The target was a helix-turn-helix DNA binding domain protein. Its site was a partly helical, partly looped surface rich in aromatic side chains, and the binder was an antibody Fv. All structures and binding outcomes described here were predicted by computation, not measured.

Target sequence: MTTTETRPLHVIAREIRKTWPKVYFGAVPYLEAMAALGSVHDNYGYDSGDSIVRYFLSNASTWRGEDARRIKAELKAMVK

Starting design: VH: QVQLQESGPGLVKPSETLSLTCTVSGFSINVHLWHWVRQAPGKGLEWLGVITNRGITKYNTPFTSRLTISVDTSKNQFSLKLSSVTAADTAVYYCARWGERPLDHWGQGTLVTVSS VL: EIVLTQSPDFQSVTPKEKVTITCRASQSIGKNLHWYQQKPDQSPKLLIKHASTLESGIPSRFSGSGSGTDFTLTINSLEAEDAATYYCQQTYNFPLTFGQGTKLEIK

Predicted complex (target, then binder):
């Protein structure tokens, strides 16, 4: 079994839901879009998965703590 | 390019309902946050509320009993209804998008006058 | 609700001078503070996001700083075209709120 360096976006989105109990309202649409995506290379309507992740990160500034830092770093590494 | 355009009657009688539609073109509204903001003549900006593509809303506190925002993703539109209007509701009404940046795209605005 | 208080309400300024506009929040909002420019008869235009990040296409003479409760918009060498009303806005918590505005006029 070969492991990849990146987790699917929908897996990451599930972990975000568990570790950010009250998601900031401005991030909710992007988190839900991520839940429908496998990678940043997938499309969500007219948006790329890359753009969806960037939108999430731009709206996650109130999410703090060790889990937030780790998961944001993982997501930042996936996007330009 | 994303464009937002407000439309609706420019004159509304007191006690009636103000109704506006924002048509989004050059972009799908099936993700992002969609806002209404108003500005009374000579006054500052006042945030009214927001709706997601799934119909989830938040309204500014003074408007919770009078304001309804709705979305129609099939028409790429979202709308505002403000009931029981008075002269104090006379303003330019803007629709706006929140995406990667706060309120990064605005419509041109439409003046609505509340008068007998 | 989070109240944003701008200062000054109005300022008449000579071209090429440095202009400073402040915005004070009624509670800490981190860097969730944004600046808009509104010229007469136009829609607001985003200038600065997250306190200090310049929006694409905005001249480098505009800058923003601050965190927590105290924020500053700076125009380092005022141009005639910068005559406008400037608003701060917070996105830390709903309802979203704007400052009351600062009108700049050119002498």
């Amino acid at each position: 079994m070969t492991t990849t360096e990146t987790r699917p976006l929908h897996v990451i989105a599930r972990e975000i839901r568990k570790t950010w109990p009250k998601v900031y309202f401005g991030a909710v649409p992007y988190l839900e879009a991520m839940a429908a995506l496998g990678s940043v290379h997938d499309n969500y309507g007219y948006d790329s998965g890359d753009s969806i992740v960037r939108y999430f990160l731009s709206n996650a500034s109130t999410w703090r703590g060790e889990d937030a830092r780790r998961i944001k770093a993982e997501l930042k590494a996936m996007v330009k | 390019q994303v464009q937002l355009q407000e439309s609706g009657p420019g004159l509304v009688k007191p006690s009636e309902t103000l109704s506006l539609t924002c048509t989004v073109s050059g972009f799908s509204i099936n993700v992002h946050l969609w806002h209404w903001v108003r500005q009374a003549p000579g006054k500052g900006l006042e945030w009214l509320g927001v709706i997601t593509n799934r119909g989830i809303t938040k309204y500014n506190t003074p408007f919770t009993s009078r304001l309804t925002i709705s979305v129609d993703t099939s028409k790429n539109q979202f709308s505002l209804k403000l009931s029981s209007v008075t002269a104090a509701d006379t303003a330019v009404y803007y629709c706006a998008r929140w995406g990667e940046r706060p309120l990064d795209h605005w419509g041109q605005g439409t003046l609505v006058t509340v008068s007998s | 609700e989070i109240v944003l208080t701008q200062s000054p309400d109005f300022q008449s300024v000579t071209p090429k001078e440095k202009v400073t506009i402040t915005c004070r929040a009624s509670q800490s909002i981190g860097k969730n503070l944004h600046w808009y420019q509104q010229k007469p008869d136009q829609s607001p235009k985003l200038l600065i996001k997250h306190a200090s990040t310049l929006e694409s296409g905005i001249p480098s003479r505009f800058s923003g700083s601050g965190s927590g409760t105290d924020f500053t918009l700076t125009i380092n060498s005022l141009e005639a075209e910068d005559a406008a009303t400037y608003y701060c806005q917070q996105t830390y918590n709903f309802p979203l709120t704007f400052g009351q505005g600062t009108k700049l006029e050119i002498k």

Binder residues carry H: for the heavy chain or L: for the light chain, numbered sequentially along each, and target residues have no prefix. The site comprised a stretch from Tyr24 to Glu32, a loop bearing Tyr44, Tyr46 and Asp47, and a stretch from Ile52 to Thr62. The starting design was the first incumbent, the best design so far, on which a mutant was built and against which it was judged.

The first mutant, H:R54Y, replaced a CDR-H2 arginine that formed a salt bridge with Glu32. Carrying it, the binder was predicted to interact far more weakly than the incumbent. No reliable pose emerged, but the loss of the charge pair was a likely cause.

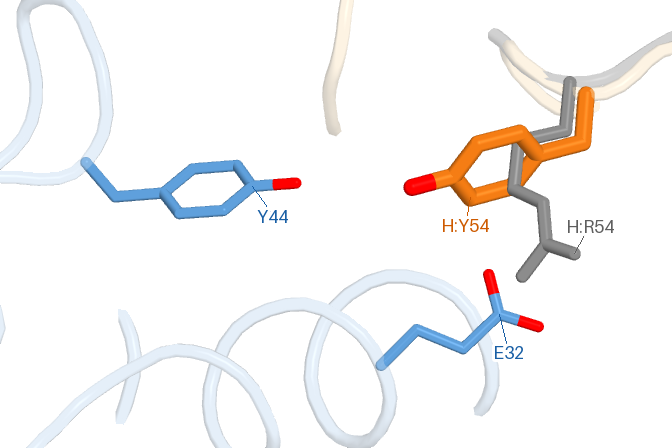
H:R54Y near Glu32 and Tyr44, with the old side chain gray, the new one orange and target residues blue. Here and below, any dashes link polar atoms that lie close in one sampled model; the description keeps to bonds found in a majority of the models.

H:H32F + H:E100T + L:F94R altered three loops. H:His32 in CDR-H1 had hydrogen-bonded to Tyr30 and lain against it and Tyr55, H:Glu100 in CDR-H3 had touched Tyr55 and made a backbone hydrogen bond with Ser58, and L:Phe94 in CDR-L3 had rested on Tyr24 and Phe25. Grafting these edits onto the incumbent greatly loosened its modelled grip. The complex could not be placed with confidence, and no single edit could be blamed.

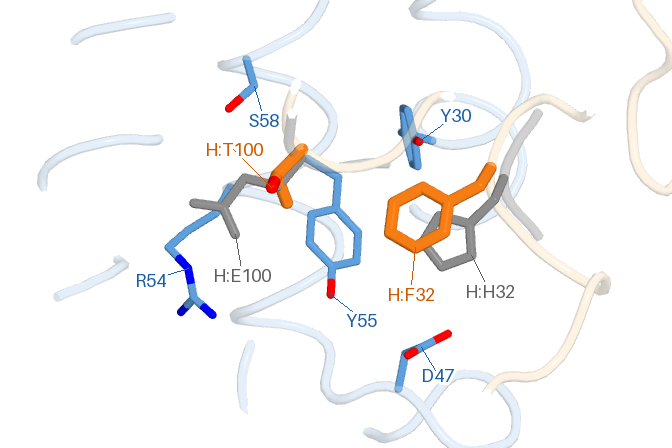
H:E100T and H:H32F with target residues Tyr30, Asp47, Tyr55 and Ser58.

L:F94I changed only the ring that met Tyr24 and Phe25. It was expected to weaken binding. The isoleucine found no lasting contact, while H:Thr52 lost Phe25 and Pro29 and H:Ile56 lost Phe25. The aromatic ring probably helped seat this patch against CDR-H2 in a way that a smaller hydrophobic group could not.

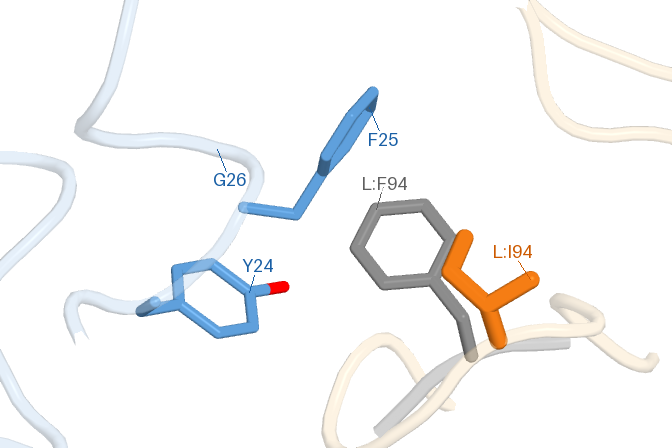
L:F94I beside Tyr24, Phe25 and Gly26.

H:R54N put a short, neutral amide in place of the arginine paired with Glu32. With it applied, predicted binding was sharply reduced, and again there was no dependable pose. Since neither tyrosine nor asparagine served, the position seemed to need arginine's charge, its reach, or both.

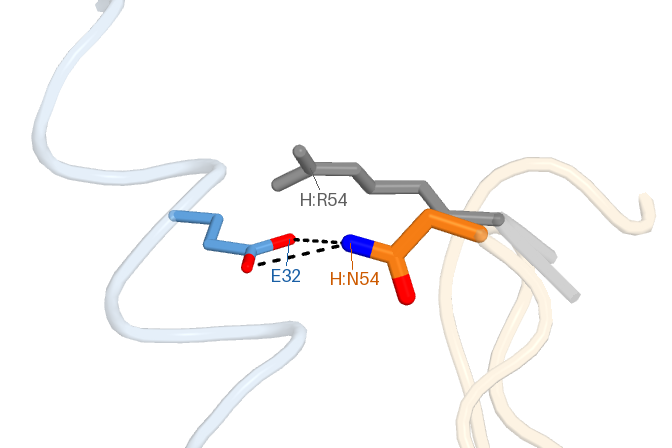
H:R54N and the target's Glu32.

H:I56R exchanged a CDR-H2 isoleucine that leaned on Phe25. Carrying this edit, the binder formed a stronger computed interaction, and the mutant became the incumbent. H:Arg56 kept Phe25, reached Val28 and made a salt bridge with Glu32. Its aliphatic stem apparently did the isoleucine's job while its charged tip engaged the acid.

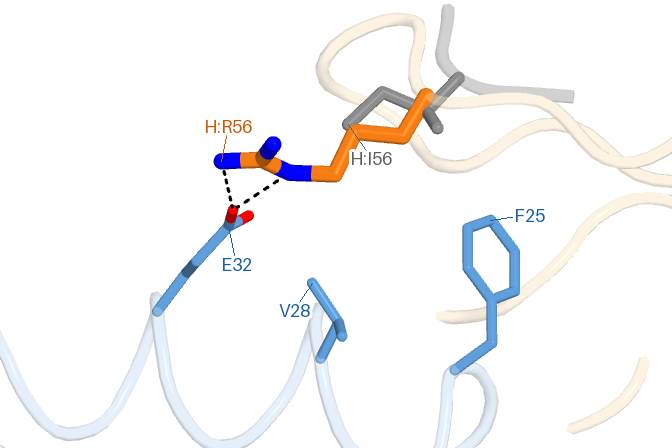
H:I56R with Phe25, Val28 and Glu32.

In H:V31M + H:H32M + H:T52V, the old valine had touched Tyr30, the histidine Tyr30 and Tyr55, and the threonine Phe25 and Pro29. Grafting the set onto the incumbent loosened its predicted grip. H:Met31 added Tyr44, Ile52 and Tyr55, and H:Val52 kept the threonine's partners, but H:Met32 held Tyr30 only by a backbone hydrogen bond. H:Leu33 also lost Phe25 and Pro29, and H:Trp98 its bond to Tyr30. These losses may have outweighed the extra packing.

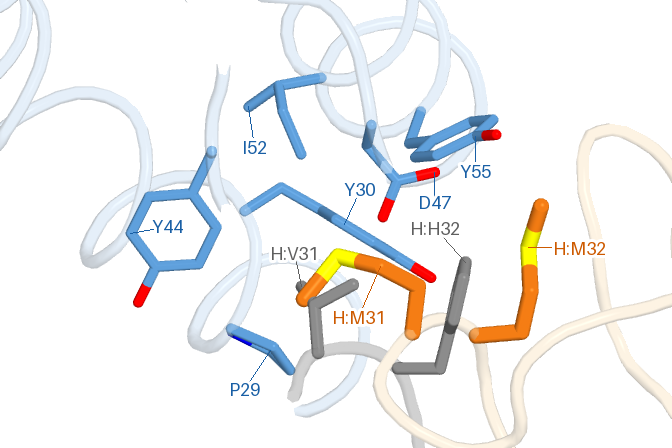
H:V31M and H:H32M among Tyr30, Tyr44, Ile52 and Tyr55.

H:W98S removed a CDR-H3 tryptophan that lay against Tyr24, hydrogen-bonded to Asn59 and made a backbone bond with Tyr30. The edit was expected to improve binding and was carried forward. Serine kept only the backbone bond, and the light chain lost hydrogen bonds to Ser61 and Tyr24. However, H:His32 gained one to Asp47, H:Glu100 settled against Ser58, and H:Arg101 met Tyr24. Removing the bulky ring plausibly let its neighbours fit more closely.

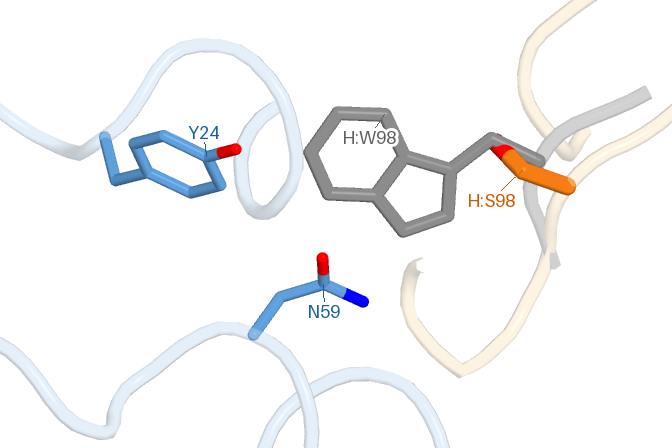
H:W98S with Tyr24 and Asn59.

H:V50Y + H:T52D + H:K58V changed CDR-H2 residues that all touched Phe25, the threonine also meeting Pro29. With these applied, modelled binding was greatly reduced. H:Tyr50 and H:Val58 still reached Phe25, but H:Asp52 only grazed Pro29, and H:Leu33 lost Phe25. A new contact between H:Phe27 and Tyr46 did not compensate. A carboxylate beside a nonpolar patch, or crowding by the tyrosine, could have been responsible.

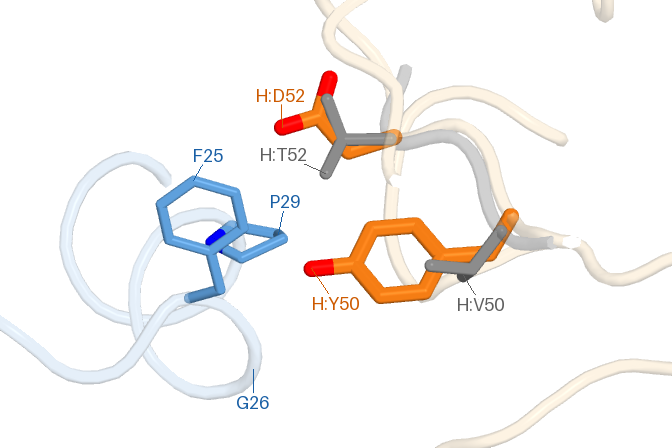
H:T52D and H:V50Y around Phe25, Gly26 and Pro29.

H:K58R swapped the lysine flanking Phe25 for another long, basic residue. Carrying it, the binder matched the incumbent in predicted strength, and the edit was not kept. Arginine made the same contact, suggesting that either side chain's stem could cover the ring.

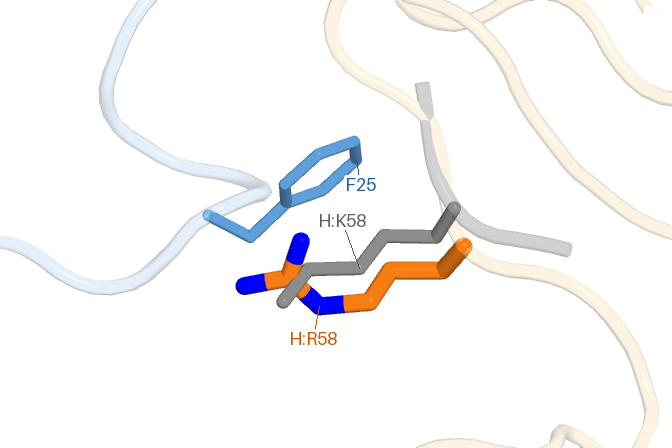
H:K58R next to Phe25.

H:S28K + H:R56I + L:F94I replaced a CDR-H1 serine on Tyr46, the arginine on Phe25 and Glu32, and the phenylalanine on Tyr24 and Phe25. Grafting them in loosened the computed grip. H:Lys28 retained Tyr46, but H:Ile56 lacked the salt bridge and scarcely reached Phe25, L:Ile94 kept only Phe25, and H:Leu33 slipped off that ring. This agreed with the earlier single edits at H:56 and L:94, and left the lysine's effect unknown.

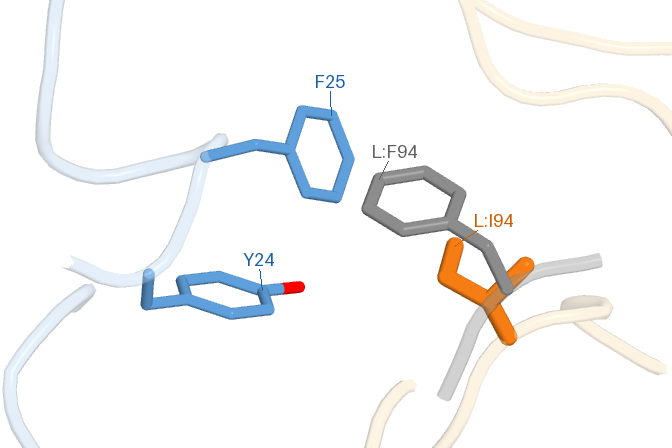
L:F94I with Tyr24 and Phe25.

H:G99N added a side chain to a CDR-H3 glycine that made backbone hydrogen bonds with Tyr30 and Asn59. It was expected to leave binding about as it was, so the incumbent stayed. Asparagine kept the Asn59 bond and traded the Tyr30 bond for contact with Tyr55, perhaps an even exchange.

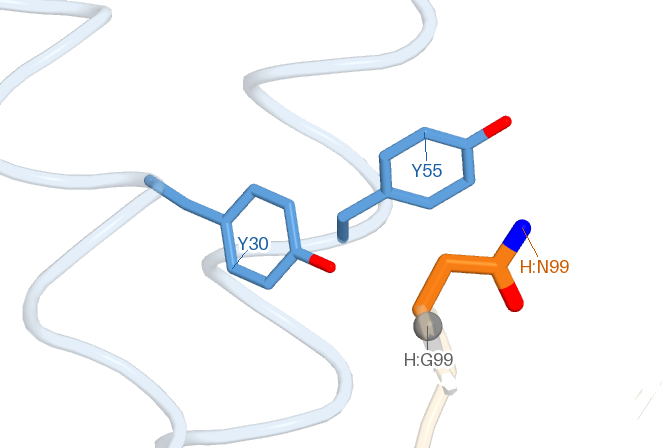
H:G99N near Tyr30 and Tyr55.

L:T91W enlarged a CDR-L3 threonine that by then only brushed Tyr24. With it applied, binding was predicted to fall steeply. The tryptophan hydrogen-bonded to Tyr24, and H:Arg101 gained a bond to Asn59 but lost one to the Ser58 backbone, while H:Ser28 left Tyr46. The large ring may have shifted the whole binder, at a cost the new bonds could not repay.

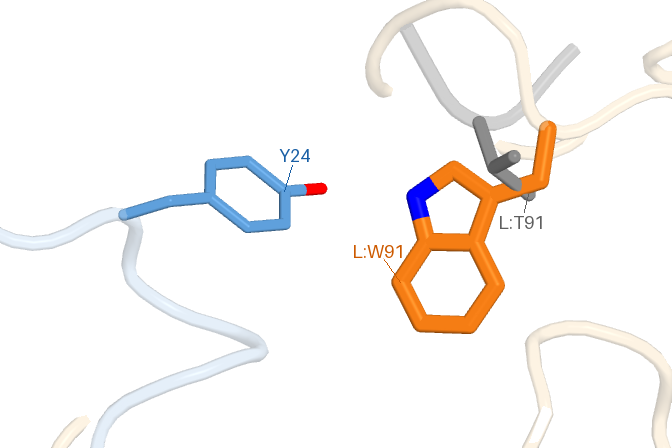
L:T91W beside Tyr24.

H:G99H returned to the glycine bonded to Tyr30 and Asn59. Carrying histidine there, the binder formed a weaker modelled interaction than the incumbent. Like asparagine, it touched Tyr55, kept Asn59 and lost Tyr30, so the contacts did not explain the difference. Its larger ring was possibly harder to accommodate.

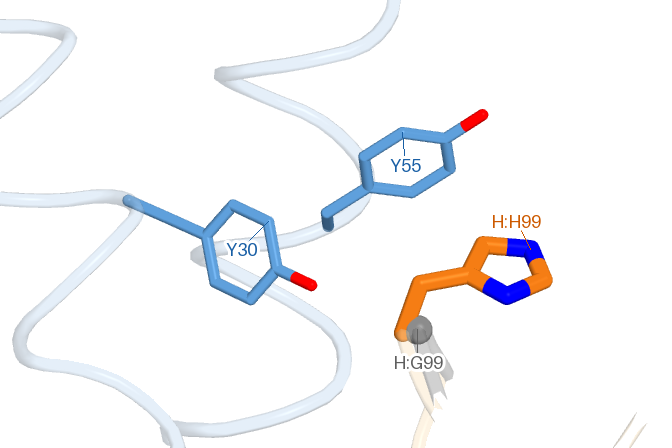
H:G99H near Tyr30 and Tyr55.

H:S98F + H:G99F + L:Y92L replaced the serine and glycine that supplied backbone bonds to Tyr30 and Asn59, along with a CDR-L3 tyrosine that skimmed Tyr24. Grafting them onto the incumbent weakened its predicted hold. H:Phe98 met Gly26, H:Phe99 met Tyr55, and L:Leu92 grazed Tyr24 and Thr62. L:Thr91 regained its bond to Tyr24, but the backbone bonds from H:98 and H:99 vanished, as did the link from H:His32 to Asp47. Bulk in CDR-H3 was the likeliest cause.

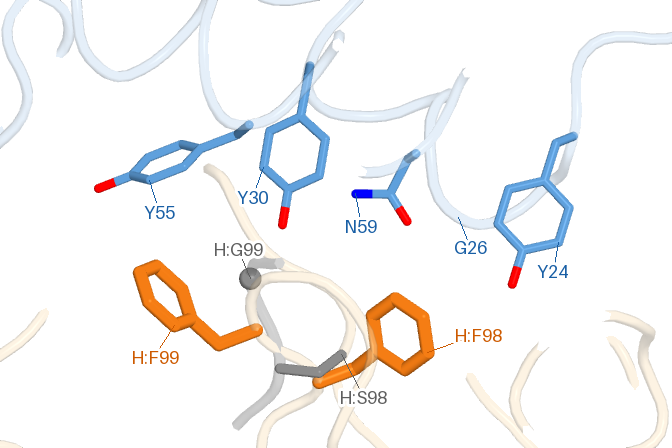
H:S98F and H:G99F among Tyr24, Gly26, Tyr30, Tyr55 and Asn59.

L:N32L + L:Y92L + L:N93K lay at the rim. L:Asn32 in CDR-L1 had made only glancing contact with Ser61, as had L:Tyr92 with Tyr24, and L:Asn93 had no consistent partner. The combination was expected to improve binding, and this mutant became the incumbent. L:Leu32 brushed Ser61, L:Leu92 brushed Tyr24 and Thr62, and L:Lys93 remained unengaged. Such faint contacts did not account for the gain, which could be credited only to the set.

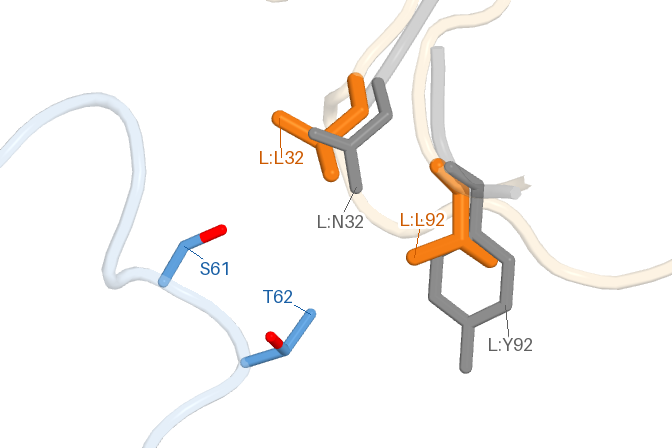
L:Y92L and L:N32L with Ser61 and Thr62.

H:V31Y enlarged the CDR-H1 valine resting on Tyr30 and Tyr44. With it applied, computed binding was reduced. The tyrosine lay against Tyr44, Asp47 and Ile52 and hydrogen-bonded to Asp47 and the Tyr46 backbone, while H:Phe27 reached Tyr46. Yet H:31 no longer touched Tyr30, and H:His32 lost Asp47, so the new contacts probably displaced more useful ones.

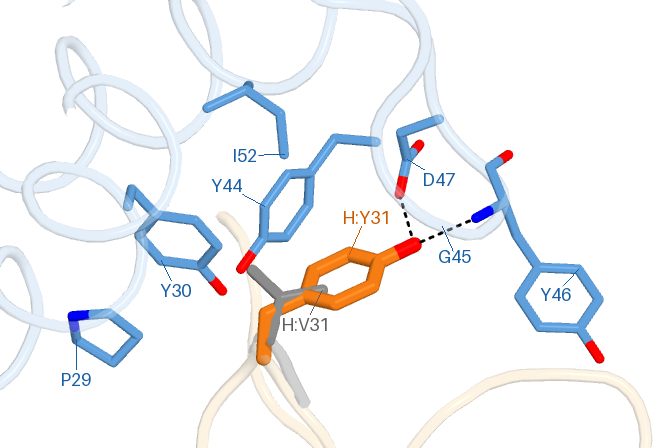
H:V31Y among Tyr30, Tyr44, Tyr46, Asp47 and Ile52.

H:V50I + H:R101T + L:L32Q altered a valine on Phe25, a leucine near Ser61, and a CDR-H3 arginine that lay against Tyr24 and Asn59 and hydrogen-bonded to Tyr24, Ser61 and the Ser58 backbone. Carrying these edits, the binder was predicted to interact far more weakly. H:Ile50 kept Phe25, L:Gln32 bonded to Ser61 and H:Phe27 met Tyr46, but H:Thr101 hardly reached Ser58 and Asn59. Losing the arginine's network was the most plausible cause, though that edit was not tested alone.

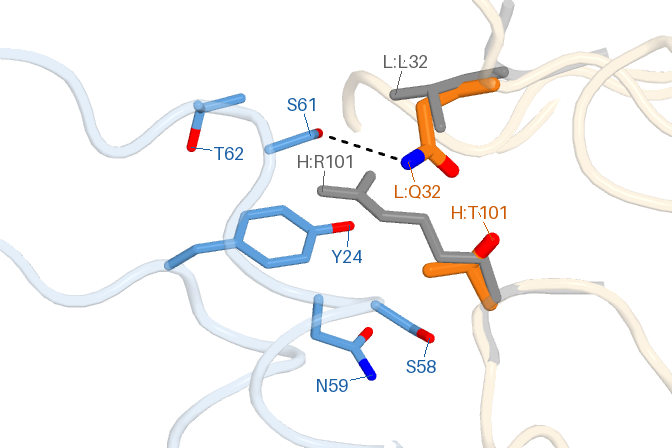
H:R101T and L:L32Q with Tyr24, Ser58, Asn59, Ser61 and Thr62.

The best design overall carried H:I56R + H:W98S + L:N32L + L:Y92L + L:N93K. It was predicted to bind far better than the start, with a confidently modelled interface.

Final design: VH: QVQLQESGPGLVKPSETLSLTCTVSGFSINVHLWHWVRQAPGKGLEWLGVITNRGRTKYNTPFTSRLTISVDTSKNQFSLKLSSVTAADTAVYYCARSGERPLDHWGQGTLVTVSS VL: EIVLTQSPDFQSVTPKEKVTITCRASQSIGKLLHWYQQKPDQSPKLLIKHASTLESGIPSRFSGSGSGTDFTLTINSLEAEDAATYYCQQTLKFPLTFGQGTKLEIK

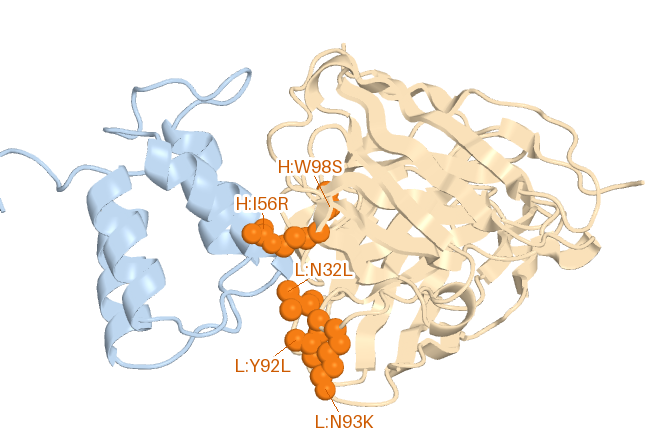
The final complex, with the target pale blue, the binder pale orange and side chains that differ from the start as orange spheres.

The predictions favored a binder that surrounded Phe25 with nonpolar surface from H:Leu33, H:Val50, H:Thr52, a lysine or arginine at H:58, and an aromatic ring at L:94. Near Glu32 they favored arginine at both H:54 and H:56, although only H:Arg54 kept its salt bridge in the final model. Tyr30 and its surroundings were best served by a compact valine at H:31 and a hydrogen-bonding histidine at H:32. In CDR-H3, the preferred pattern was small residues at H:98 and H:99 for backbone bonding, with a long arginine at H:101 spanning Tyr24, Ser58 and Ser61. Leucines at L:32 and L:92 with lysine at L:93 were favored as a group, for unclear reasons. The predictions argued against neutral replacements at H:54, against large rings at H:31, H:98, H:99 or L:91 even when they added contacts, and more tentatively against an acid at H:52.